The target was a PAS domain S-box protein from Salinarimonadaceae, and the sequence used may be a single domain of it. Its binding site combined a helix near the N terminus, the face of several strands and the neighboring loops.

Target sequence: MTVVGHVSRFAEDLNTTVLVTDTDFSAAGPKILYANPAVEALTGHPRESVIGRSPKILQGKATSPFTRKAMSAALRSGRPFHTCVTNYRADGSPYLCELDIRPLRNADGEIEAYISFEREVERRRVRARPGENTRYRPVDPGLEDEARNQLAGLDVFSTPLD

Starting minibinder, 65 residues: MELSEKDKQVLREILYVLIRWQPAAAKSLIRRALPRFTPPEDYEESAKEYKRIYREVKKKVKEDE

The binder's first helix initially laid V10, L11, I14, V17, L18 and W21 across a largely hydrophobic surface that included target F10, L104, I115 and F117. Around it, binder K6, D7, E13 and R20 formed salt bridges with target E112, R9, R102 and D100, respectively. All structures and binding effects described here were computed, not measured. Each variant was made from, and compared with, the best design so far, called the template.

## Variant 1: L34P/I53L

Neither binder L34, in helix 2, nor I53, in helix 3, had steady contact with the target. The predicted binding call for L34P/I53L was a gain, and it became the template. The new residues made no steady contact either, but the pose shifted, parting binder V10 from target F10 and binder I19 from target L151. The contacts did not explain the gain.

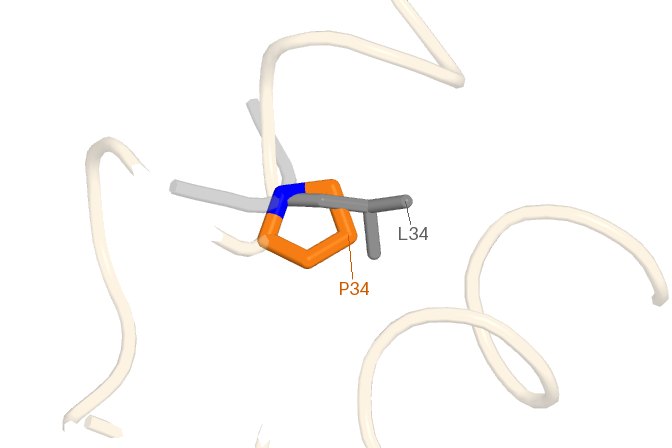
L34P with the old binder laid onto the new pose, the old side chain gray and the new orange; target residues, blue elsewhere, are too distant to draw. Here and below, any dashes link polar atoms that lie close in one sampled model; the text follows the consensus of the predictions, so the two can differ.

## Variant 2: V10F/F37D

Binder V10 sat against target H6, V7 and L104, and binder F37 against target R9 and F10. In summary, V10F/F37D was a large predicted setback. The new phenylalanine kept valine's partners and added target F10, V156 and F157, while D37 made no steady contact. The pose shifted, loosening binder K6 and D7 from target H6. Crowding at position 10 or the lost aromatic packing at 37 may have outweighed the added contacts.

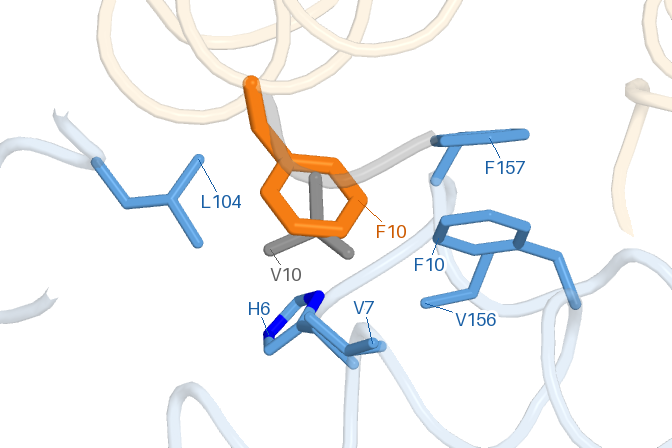
V10F among target H6, V7, F10, L104, V156 and F157.

## Variant 3: D7E/L29F

Binder D7 hydrogen-bonded to target H6, paired with R9 and touched F10, a ring that binder L29 also met. The D7E/L29F form was predicted to grip less tightly. E7 kept the salt bridge but lost the hydrogen bond, while F29 reached target F10 and L14. Either larger side chain could have fitted less well, and the pair could not show which.

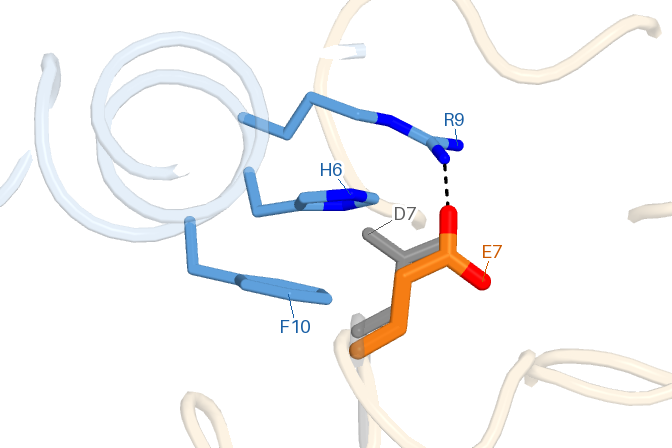
D7E beside target H6, R9 and F10.

## Variant 4: A24P/K27R

In binder helix 2, A24 touched target E144 and K27 touched target V156. The computed call for A24P/K27R was a large loss. In a shifted pose, P24 met target E132 and R27 hydrogen-bonded to the backbone of target G131, while binder L29 left target F10. Proline's rigid backbone or arginine's new partner may have repositioned the helix.

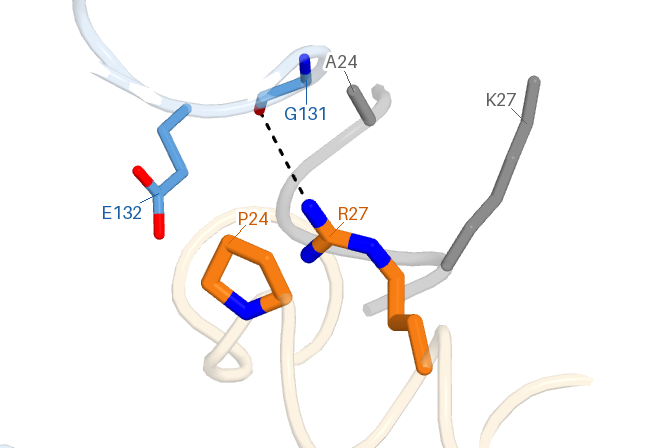
A24P/K27R near target G131 and E132, with the old binder laid onto the new pose.

## Variant 5: K6S/V17L

Binder K6 lay against target H6, hydrogen-bonded to the R105 backbone and paired with E112; binder V17 rested on target D100 and F117. The prediction for K6S/V17L amounted to a severe setback. S6 touched only target A107, L17 added target R102 and I115, and the shifted binder lost its salt bridge to target R9. Serine lacked lysine's reach and charge, a plausible cause, though leucine's bulk may have contributed.

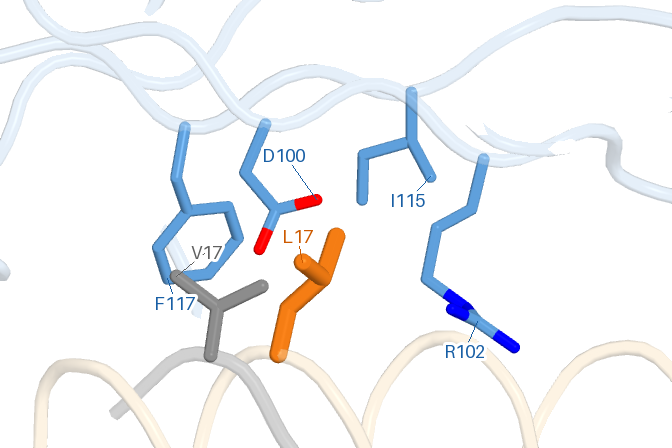
V17L against target D100, R102, I115 and F117.

## Variant 6: V10I/R20E

Binder V10 contacted target H6, V7 and L104, while binder R20 hydrogen-bonded to target H82 and paired with D100, close to the like-charged R102. The V10I/R20E form was expected to hold far less tightly. The pose moved, leaving I10 on target Q150 and E20 just grazing target R105. Reversing the charge beside target D100 probably turned attraction into repulsion, although that substitution was not tested alone.

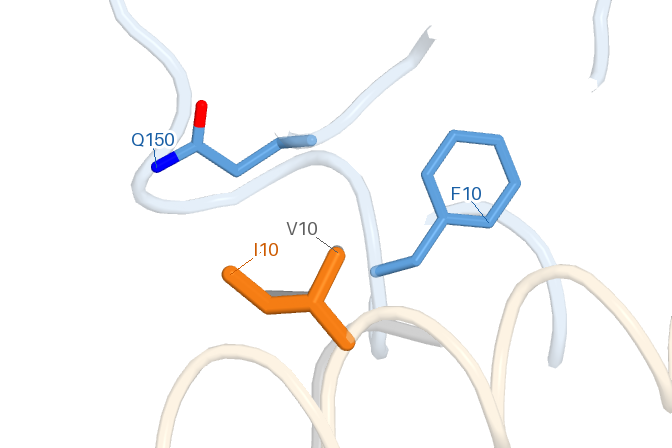
V10I with target F10 and Q150, the old binder laid onto the new pose.

## Variant 7: K6L/P23Y

Binder K6 engaged target H6, R105 and E112, whereas P23 had no steady partner. The modelled call for K6L/P23Y was a large loss. The pose shifted, L6 touched target V3 and H6 without lysine's polar bonds, and Y23 found no partner. Together with K6S, this suggested that lysine's charged tip mattered.

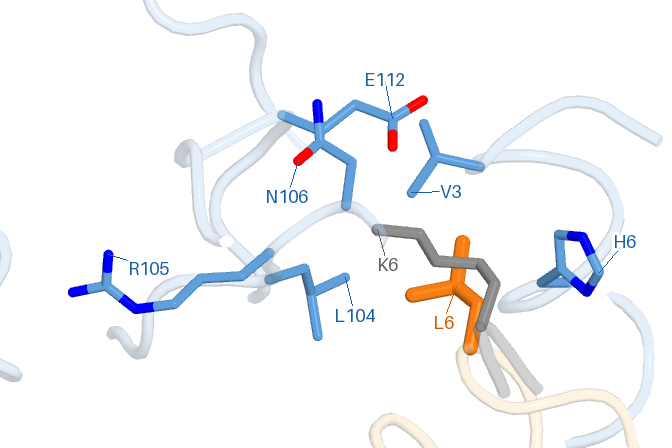
K6L amid target V3, H6, L104, R105, N106 and E112.

## Variant 8: A24E/R31D

Binder A24 touched target E144, and R31 had no lasting contact. Overall, A24E/R31D was predicted to be neutral, and the template was kept. Neither new acidic residue engaged the target steadily, suggesting that alanine's small contact was dispensable.

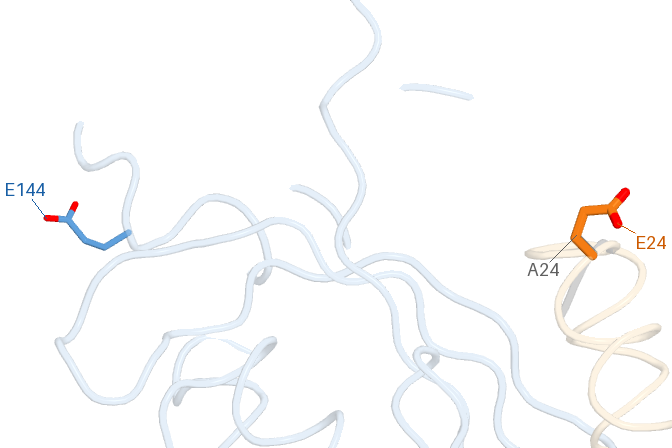
A24E near target E144.

## Variant 9: D7E/Q22N

Binder D7 engaged target H6, R9 and F10, and binder Q22, in the loop after helix 1, hydrogen-bonded to target T16. The D7E/Q22N form was predicted to grip about as tightly and was not adopted. E7 again kept the salt bridge without the hydrogen bond. N22 touched target E144, while binder A24 and S28 gained target R148 and L151. Unless these contacts masked a cost of D7E, L29F was the likelier problem in variant 3.

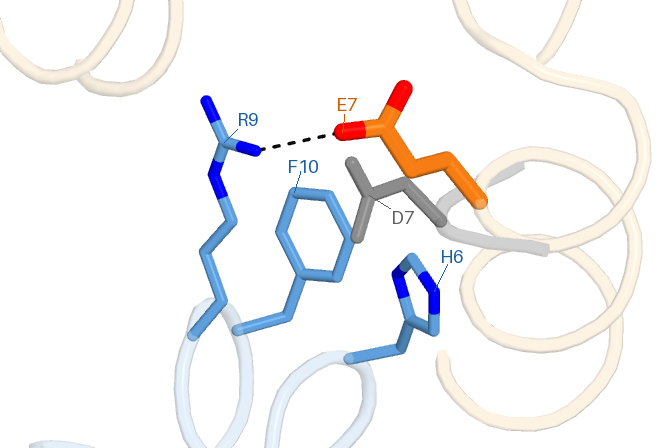
D7E with target H6, R9 and F10.

## Variant 10: D7H/I30F

Binder D7 supplied the negative charge opposite target R9, and I30 had no steady contact. The predicted call for D7H/I30F was a heavy loss. H7 touched target H6 and F10 but offered R9 a hydrogen bond in place of the salt bridge; F30 reached target V156. Since both glutamate variants had fared better, the charge at position 7 probably mattered, though F30 could have shared the blame.

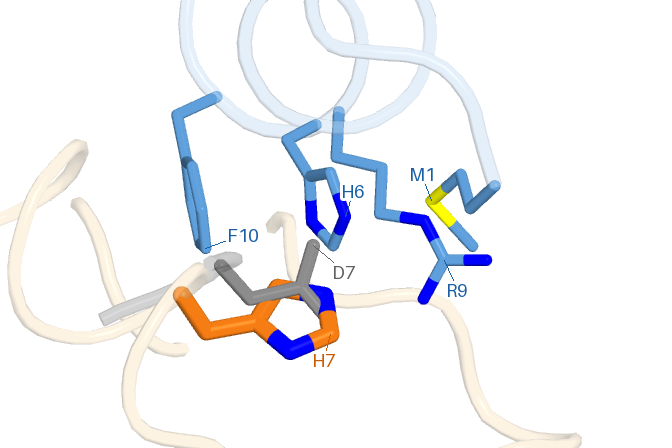
D7H beside target M1, H6, R9 and F10.

## Variant 11: Y16Q/P23E

Binder Y16 leaned on target R102, and P23 had no steady partner. In sum, Y16Q/P23E was a major computed setback. The binder could not be placed reliably, so its new contacts were unknown. Aromatic rings often pack well against arginine, and losing that pairing, or proline's restraint at the start of helix 2, may have been costly.

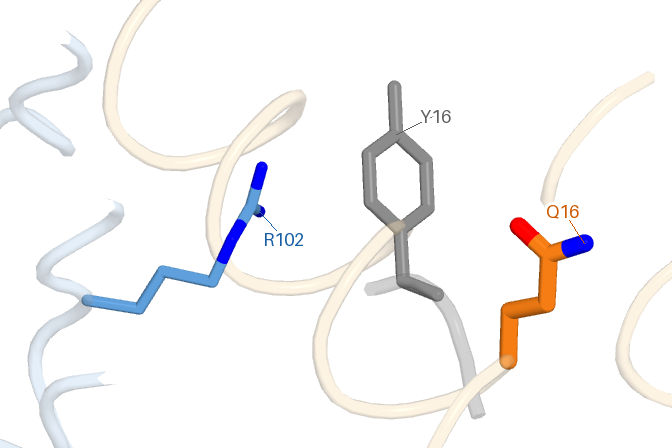
Y16Q near target R102, with the variant laid onto the earlier design's pose.

## Variant 12: Y16N/V17E

Binder Y16 touched target R102, and V17 covered target D100 and F117. The Y16N/V17E form was predicted to grip far more weakly. Again no trustworthy pose emerged. Judging from the template, glutamate would have put a negative charge beside an aspartate and a hydrophobic ring, perhaps compounding the loss of tyrosine.

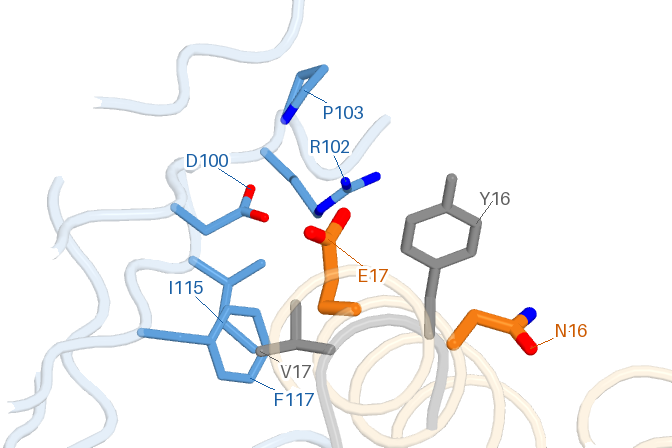
Y16N/V17E with target D100, R102, P103, I115 and F117, the variant laid onto the earlier design's pose.

## Variant 13: L3G/I14L

Binder L3 touched target F10, while I14 nestled among target F10, I115 and F117. The computed call for L3G/I14L was a large loss. The binder adopted a different pose, with G3 unengaged and its new L14 on target F10 and L154. Isoleucine and leucine differ only in branching, so this central position may have needed a particular shape, although glycine's effect could not be separated.

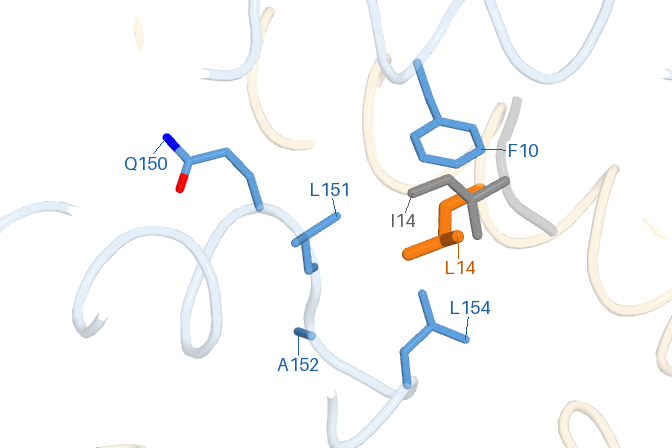
I14L with target F10, Q150, L151, A152 and L154, the old binder laid onto the new pose.

## Variant 14: Q22D/P34L

Binder Q22 hydrogen-bonded to target T16, and P34, here returned to leucine, had no steady contact. The predicted summary for Q22D/P34L was an improvement, and it became the template. Binder L34, R31 and A47 all gained contact with target F157. D22 lost the hydrogen bond and sat near target E144, a like charge that offered no obvious benefit. Leucine may have steadied helix 2 and helped cover F157, but its removal had also accompanied a gain in variant 1, so the credit remained uncertain.

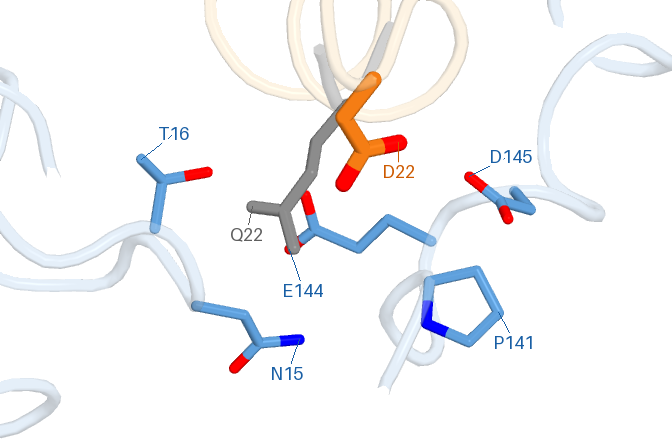
Q22D among target N15, T16, P141, E144 and D145.

## Variant 15: L3Q/P35S

In the new template, binder L3 only brushed target F10, and P35 had no steady partner. The L3Q/P35S form was expected to grip about as tightly and was not carried forward. Neither new residue engaged the target; binder V10 gained target F10, while R31 and A47 left target F157. Leucine at position 3 thus seemed dispensable, casting more suspicion on I14L in variant 13.

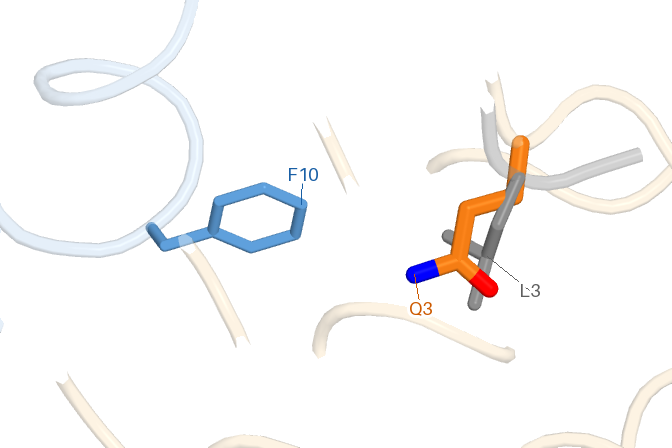
L3Q near target F10.

## Variant 16: L11K/K51R

Binder L11 rested on target F10, and K51, in helix 3, on target F157. The modelled call for L11K/K51R was a large loss. The binder took a different pose in which neither new residue held a steady contact. Putting a charge into the hydrophobic face seemed a likelier cause than the conservative exchange at 51.

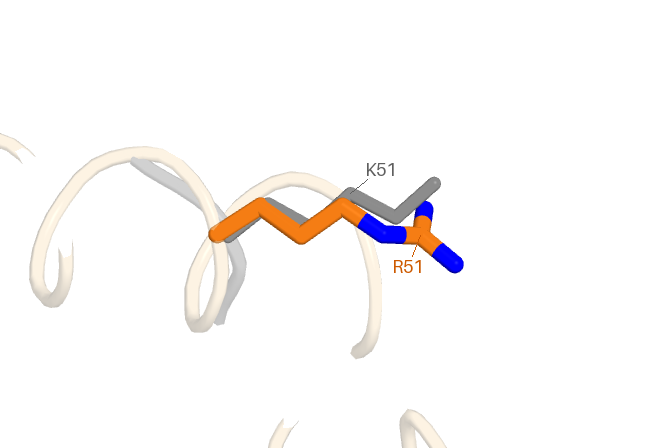
K51R with the old binder laid onto the new pose and no target residue close enough to draw.

## Variant 17: E13D/D22Q

Binder E13 formed a salt bridge with target R102, and D22 lay near target E144. Taken together, E13D/D22Q was a predicted setback. Binder D13 still touched R102 but lost the bridge, while Q22 regained its hydrogen bond to target T16 and touched E144. Binder Q9 and V10 lost their packing on target L104, and I14 left target I115. Aspartate was probably too short at position 13, though undoing Q22D may also have hurt.

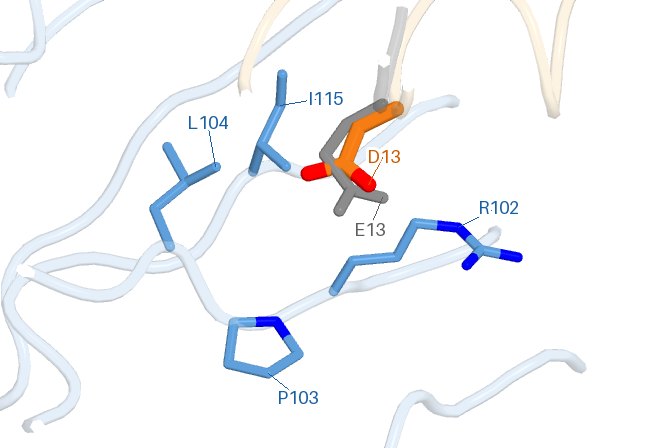
E13D beside target R102, P103, L104 and I115.

## The final design

The best design was variant 14, predicted to bind far better than the start. Because position 34 had returned to leucine, it differed only by Q22D/I53L. Neither substitution was tested alone, and neither made an evidently favorable target contact, so their benefit may have been indirect.

Final sequence: MELSEKDKQVLREILYVLIRWDPAAAKSLIRRALPRFTPPEDYEESAKEYKRLYREVKKKVKEDE

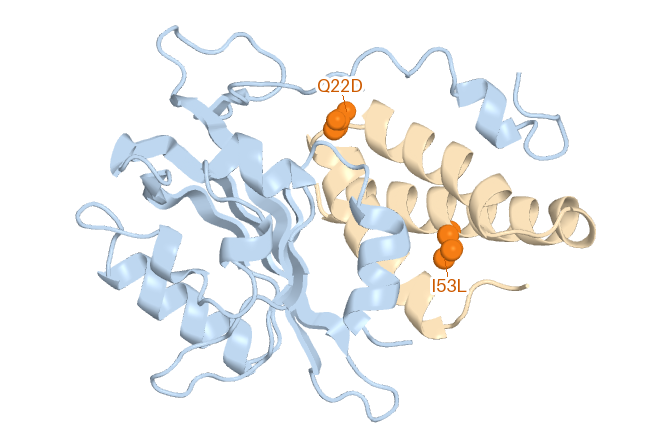
The final complex, with the target pale blue, the binder pale orange and the side chains changed by Q22D/I53L as orange spheres.

The predictions favored a closely fitted hydrophobic face on binder helix 1: valine at 10 and 17, leucine at 11 and isoleucine at 14, spanning target F10, L104, I115 and F117. Binder W21, never varied, extended that face toward target E98 and R119. Along its border they favored lysine at 6 for target E112, an acid at 7 for R9, glutamate at 13 and tyrosine at 16 for R102, and arginine at 20 for D100. From the other helices, binder L29, A33 and F37 covered target F10, binder R32 and R36 paired with target D13, and residues including L34, Y50 and K51 surrounded target F157.

Since substitutions came in pairs, these preferences remained inferences. Binder positions 3, 22, 24, 31 and 35 each accepted some polar substitution, and the best design carried aspartate at 22 with leucine at 53. The predictions favored avoiding proline at 24, extra bulk, altered branching or charge within the hydrophobic face, and any substitution that broke the salt bridges around it.